The binder covers a patch of the archaeal cyclic pyranopterin monophosphate synthase MoaC where several strands meet their neighbouring loops and a short stretch of helix. The patch mixes hydrophobic, polar and charged side chains, and the binder is a nanobody. Every structure and every change in binding described here comes from computation, not experiment.

Target: MVDISKKPVVEREALAEGVIILKPETIKLIKENKIEKGDVLQISSVCALNAVKKTPELVPFCHPIPIESVRPEFEIGDTYIKVRVKVKASSKTGVEMDALSGVLNALLNIWDLVKKYEKDSSGNYPFTRIQDVRVVKKVKYD

Starting nanobody: QVQLQESGGGLVQAGGSLRLSCAASGNTYRLWYMGWYRQAPGKEREFVAAITTEGSTLYADSVKGRFTISRDNAKNTVYLQMNSLKPEDTAVYYCASLTGDYWGQGTQVTVSS

Structure prediction before any mutation:
Amino acid sequence: MVDISKKPVVEREALAEGVIILKPETIKLIKENKIEKGDVLQISSVCALNAVKKTPELVPFCHPIPIESVRPEFEIGDTYIKVRVKVKASSKTGVEMDALSGVLNALLNIWDLVKKYEKDSSGNYPFTRIQDVRVVKKVKYD
Amino acid sequence: QVQLQESGGGLVQAGGSLRLSCAASGNTYRLWYMGWYRQAPGKEREFVAAITTEGSTLYADSVKGRFTISRDNAKNTVYLQMNSLKPEDTAVYYCASLTGDYWGQGTQVTVSS
Repeated sequence: MVDISKKPVVEREALAEGVIILKPETIKLIKENKIEKGDVLQISSVCALNAVKKTPELVPFCHPIPIESVRPEFEIGDTYIKVRVKVKASSKTGVEMDALSGVLNALLNIWDLVKKYEKDSSGNYPFTRIQDVRVVKKVKYD
Repeated sequence: QVQLQESGGGLVQAGGSLRLSCAASGNTYRLWYMGWYRQAPGKEREFVAAITTEGSTLYADSVKGRFTISRDNAKNTVYLQMNSLKPEDTAVYYCASLTGDYWGQGTQVTVSS
């Protein structure tokens, strides 16, 4: 855990993104709001929010930050869902780990919500993959 | 970045066969999940078949039993064997990397009665 006791508080934002690859049929069910467990994108938005706020519990070397804004967004392609999470706070450290936590937990919960449609006869997931998780940008307003 | 080049399209009589090929290059993790889509005039693009590097396959209901997707991982090439062709199979066929929006230019398949 880095010593930040002498750093100034400044306004910061971060944008992170990631992708889950899904079968075309699963994407169709999501678009038609036919997933048995509920509205995939709305549930995953809440999961992103929760993970951002719990980042110091998930990433122990991160300093706790009072989060001021969390904005999850989704792009649905033919075979994928892209999640983007933008986070804002006034803090002594950046919020990119908080944004990544939101993305990863949103993607994980999308997988869980749709897993019955993604499994093969052996219970494996030959077509499902989380990939392309990255920090898109960080901004510091000083 | 991925480059995709289809070949093997053409004109064929109903009941006939064609084999499409897609030569792929670029970032190999983008090539783990490859497939074919098709688009007929005035219709939305539709899924046809997909294959993973491990050989798992998926087919649209409209082509099951007639089409076979395969791949040669050493050559980064995906094949679509189309048998028992029907006039309804007439479309532009697009090779795709199904890890994102990576598409070939398409190859025309025309099935005459």

Residues are numbered sequentially along each chain, not by an antibody scheme. Each mutation is made in the incumbent, the best design so far, and compared with it.

## Trial 1: L58N

What happens when a CDR2 leucine becomes asparagine? Predicted affinity increases, and L58N joins the incumbent. The leucine packs against the target's K23 and F127. Asparagine gives up K23, keeps F127 and hydrogen-bonds to E25, suggesting that a small amide suits this partly polar spot. Elsewhere, the binder's D101 loses both a hydrogen bond to the target's Y80 and an unfavourable approach to its E75.

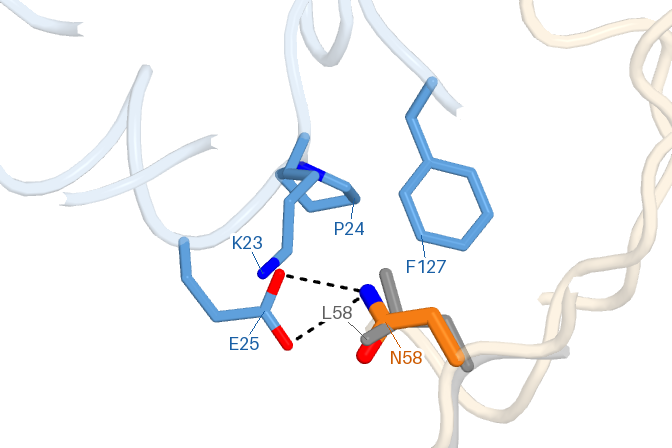
L58N near K23, P24, E25 and F127, with the old side chain gray, the new one orange and target residues blue. Throughout, dashed lines are the polar contacts of just the one model drawn; the text counts only contacts that most of the models share.

## Trial 2: W32Y

How does tyrosine fare in place of the CDR1 tryptophan? W32Y is predicted to impair binding severely. The tryptophan lies against the target's I21 and R129 and hydrogen-bonds to Q131, whereas the variant cannot be placed reliably. A single ring may be too small to span these residues.

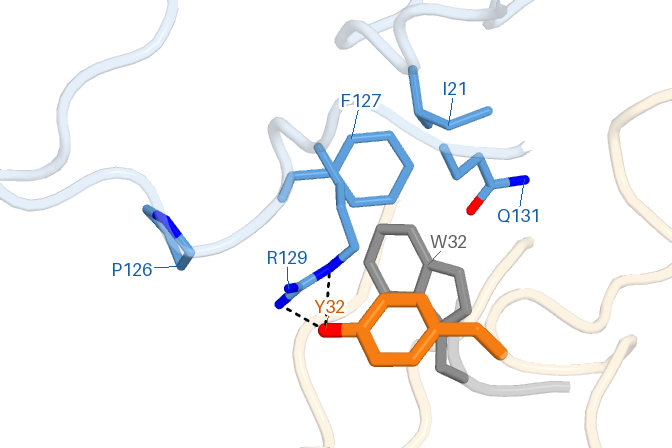
W32Y with the target's I21, F127, R129 and Q131.

## Trial 3: Y33K

What does lysine do at the next CDR1 position? The variant is expected to be a much weaker binder. Tyrosine rests on the target's I21 and F127, and with lysine no convincing complex emerges. Putting a charge against those hydrophobic residues is plausibly costly.

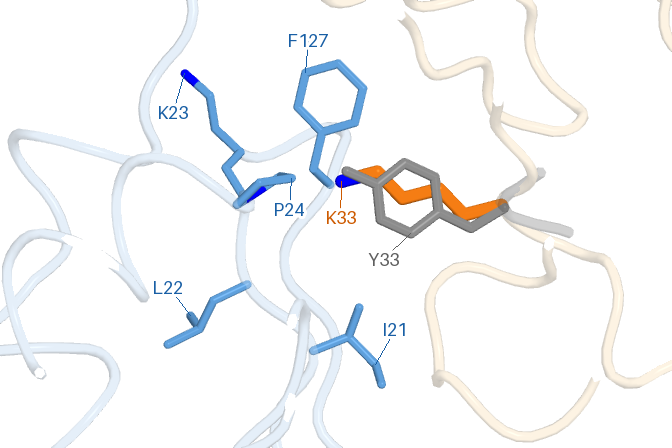
Y33K laid onto the earlier design's pose, beside the target's I21 and F127.

## Trial 4: L98N

What follows from asparagine at CDR3 position 98? Predicted affinity decreases sharply. The leucine packs on the target's T79 and hydrogen-bonds to it through the backbone; the variant's placement is uncertain. Asparagine could make the same backbone bond, so the nonpolar side chain probably matters.

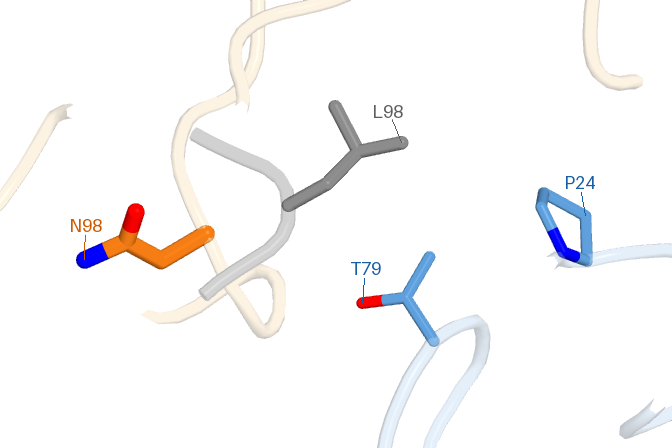
L98N laid onto the earlier design's pose, beside the target's P24 and T79.

## Trial 5: L98H

And histidine at the same position? This too is predicted to impair binding greatly. No dependable binding mode replaces the leucine's contacts with the target's T79. A flat, polar ring seems a poor match for leucine's shape and hydrophobicity.

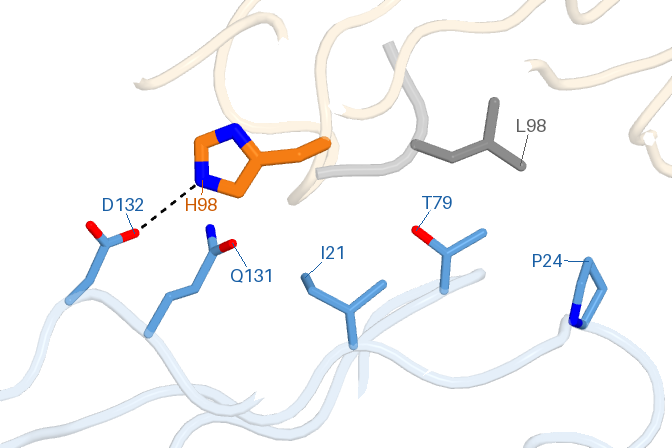
L98H with the target's I21, P24 and T79.

## Trial 6: G100D

What is the effect of aspartate in place of the CDR3 glycine? Predicted affinity falls steeply. Glycine only grazes the target's T79 and Y80, and aspartate finds no lasting partner, although the binder's T99 gains packing on the target's I21. These contacts do not explain the loss; the loop may need glycine's backbone freedom.

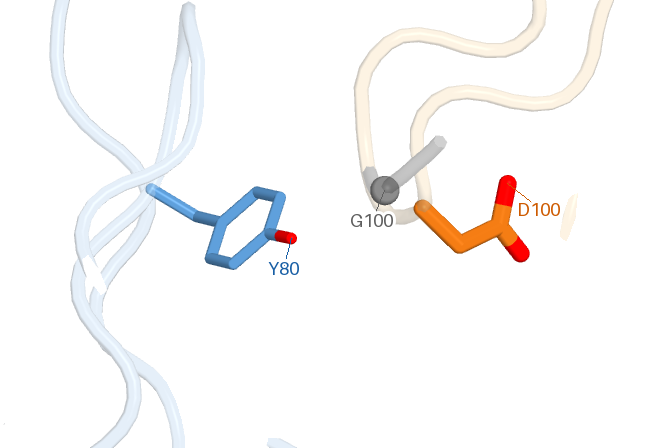
G100D beside the target's Y80.

## Trial 7: T99I

How does isoleucine compare with the CDR3 threonine? T99I is expected to give a far weaker binder. Threonine just brushes the target's I21, T79 and Q131, yet the variant has no trustworthy pose. Extra bulk or the missing hydroxyl could be responsible, but such light contacts cannot settle it.

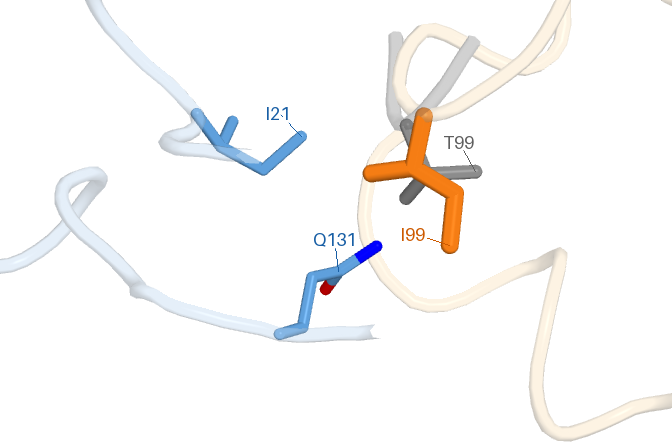
T99I with the target's I21 and Q131.

## Trial 8: N58I

What does isoleucine bring to position 58? It brings a large decrease in predicted affinity. Asparagine's hydrogen bond to the target's E25 becomes impossible, and the whole arrangement, including packing on F127, is left in doubt. The original leucine also lacks that bond, so isoleucine's branching near the backbone may add to the problem.

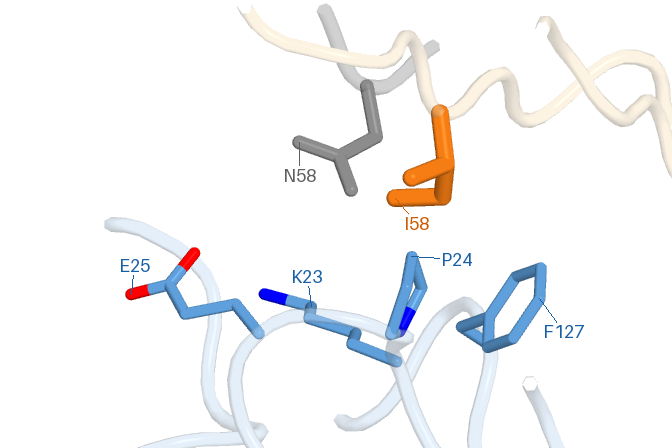
N58I with the target's K23, E25 and F127.

## Trial 9: Y33W

What if the aromatic side chain at position 33 grows? Y33W is predicted to impair binding markedly. Tyrosine fits against the target's I21 and F127, but the tryptophan variant has no clear way of docking. There may be too little room for a double ring.

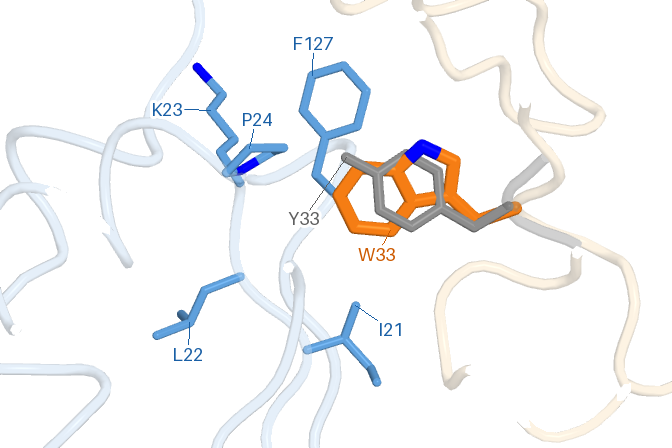
Y33W with the target's I21, P24 and F127.

## Trial 10: N58R

How does a positive charge fare at position 58? A much weaker binder is expected. Arginine keeps the packing on the target's F127 and turns the hydrogen bond with E25 into a salt bridge, but it also lies against the positive K23. Repulsion and bulk probably outweigh the new ion pair.

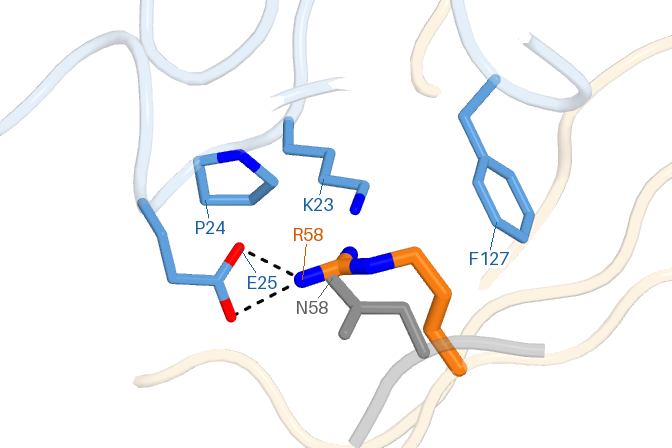
N58R with the target's K23, E25 and F127.

## Trial 11: W32F

What about phenylalanine at position 32? Predicted affinity decreases substantially. It cannot reproduce tryptophan's hydrogen bond to the target's Q131, offers less surface to I21 and R129, and yields no reliable complex. Together with W32Y, this suggests that aromatic character alone is insufficient.

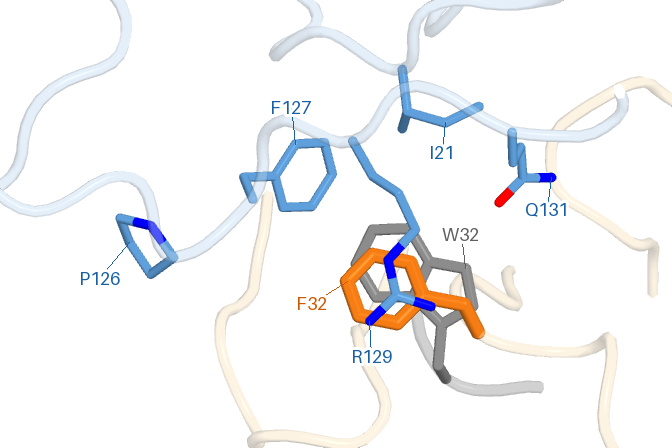
W32F with the target's I21, R129 and Q131.

## Trial 12: N58E

And a negative charge at position 58? N58E is predicted to impair binding. Glutamate packs on the target's F127 and K23 and forms a salt bridge with K23, but sits near E25, asparagine's former partner. This mirrors arginine: either charge meets one attractive and one repulsive neighbour, which may explain why the neutral amide does better.

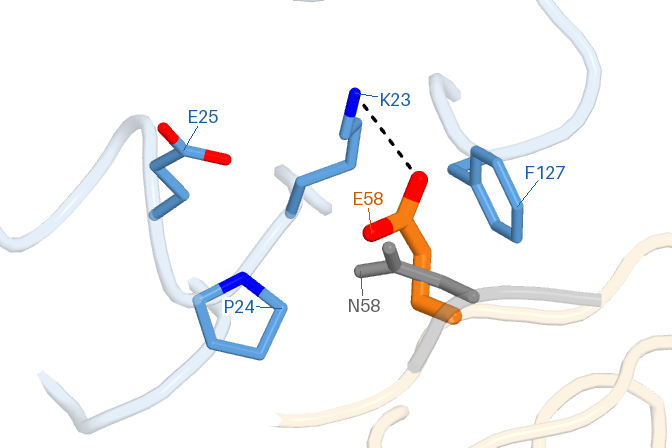
N58E with the target's K23, E25 and F127.

## Trial 13: G100H

What does histidine do at position 100? The variant is expected to be a considerably weaker binder. Glycine's faint contact with the target's T79 and Y80 gives way to an uncertain pose. As with aspartate, adding a side chain may disturb the shape of CDR3.

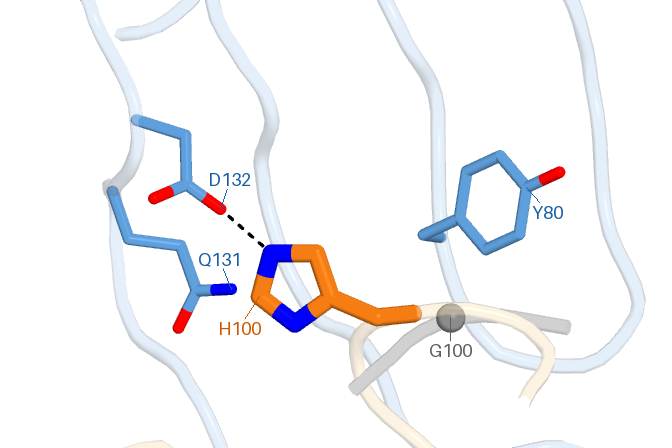
G100H with the target's Y80, Q131 and D132.

## Trial 14: Y33G

What happens when position 33 has no side chain? Predicted affinity increases, and Y33G is carried forward alongside L58N. Glycine retains none of tyrosine's packing on the target's I21 and F127, and the nanobody shifts. Its W32 now packs on F127, while framework residues Y37 and F47 reach the target's T79, through a hydrogen bond and packing respectively.

The shift costs the binder three contacts: R30's salt bridge to D132, W32's hydrogen bond to Q131 and S56's packing on F127. Removing the ring apparently lets the surfaces settle into a better overall fit, which neither lysine nor tryptophan would leave room for.

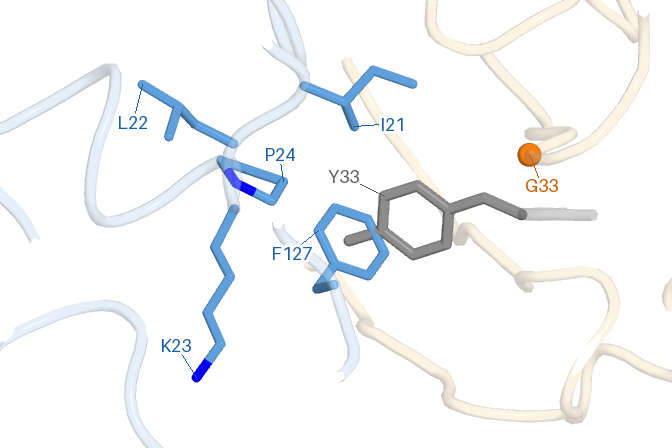
Y33G with the target's I21, P24 and F127.

## Trial 15: G100F

How does phenylalanine fare at position 100 in the new incumbent? G100F is predicted to impair binding. Like glycine, it merely skims the target's Y80. Meanwhile, the binder's N58 loses its hydrogen bond to E25 and its T99 loses packing on I21, so the ring seems to unsettle the interface while adding little.

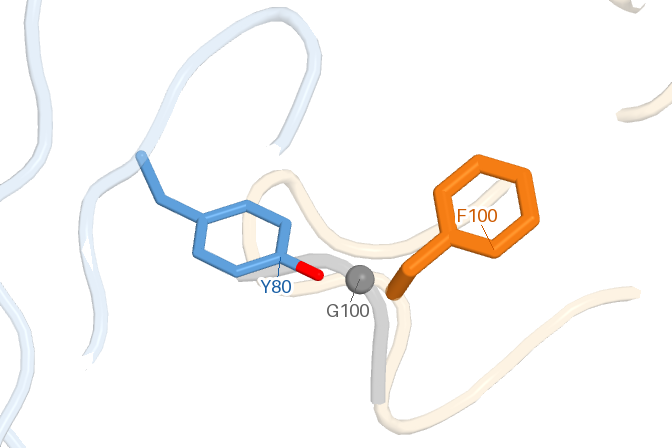
G100F beside the target's Y80.

## Trial 16: S56R

What comes of replacing a CDR2 serine with arginine? Predicted affinity decreases. Both residues pack on the target's P126, and arginine adds a salt bridge to D120. The contacts do not account for the decline, though an exposed ion pair may not repay the cost of immobilising a long side chain.

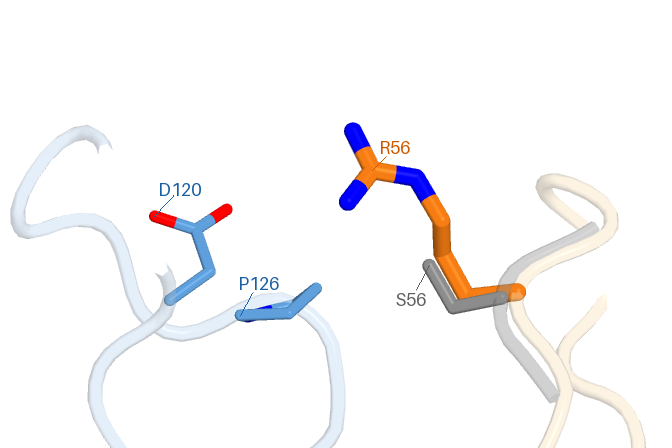
S56R with the target's D120 and P126.

## Trial 17: L98I

How does leucine's isomer perform at position 98? It is expected to make a weaker binder. Leucine now packs on the target's I21, T79 and F127. Isoleucine keeps I21, F127 and the backbone hydrogen bond to T79, but loses the packing on T79. The binder's N58 also loses its bond to E25, and its T99 no longer packs on I21. Shape appears to matter here as well as hydrophobicity.

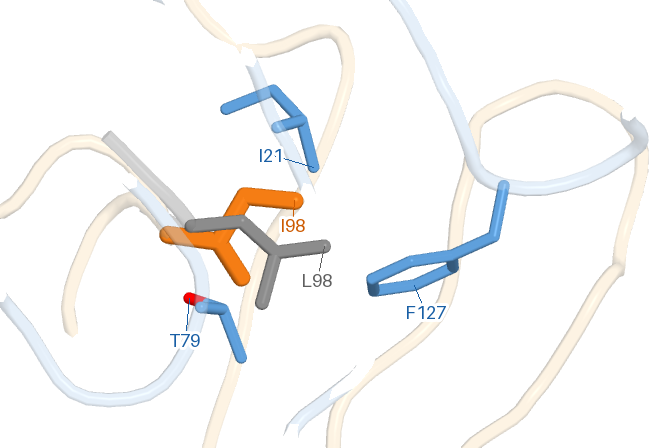
L98I with the target's I21, T79 and F127.

## The design and its target

The best design carries L58N and Y33G. It is predicted to bind far more strongly than the starting nanobody, with a confidently modelled interface.

Final nanobody: QVQLQESGGGLVQAGGSLRLSCAASGNTYRLWGMGWYRQAPGKEREFVAAITTEGSTNYADSVKGRFTISRDNAKNTVYLQMNSLKPEDTAVYYCASLTGDYWGQGTQVTVSS

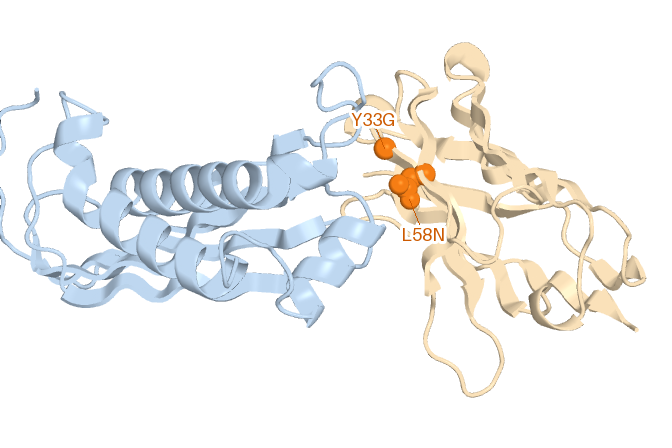
The final complex, with the target pale blue, the binder pale orange and the side chains that differ from the start as orange spheres.

The predictions favor close packing around the target's I21 and F127. On the binder, that means tryptophan at 32, which also reaches the target's R129, and leucine at 98, with A50 and T52 helping to cover F127. Glycine at 33 appears to make room for this fit, in which the binder's L98, Y37 and F47 all engage T79. Between the target's K23 and E25, the preferred residue is a neutral hydrogen bonder, asparagine at 58. Around the edge, the binder's T99 packs on V19, I21 and Q131, and its D101 pairs with K82 despite lying near the like-charged D132.

The predictions argue against smaller rings at 32, large side chains at 33, polar or differently branched residues at 98, isoleucine at 58 or 99, and replacing the glycine at 100. They also discourage adding charges at 56 or 58 for the sake of a salt bridge, since each one tried forms its ion pair and still lowers predicted affinity.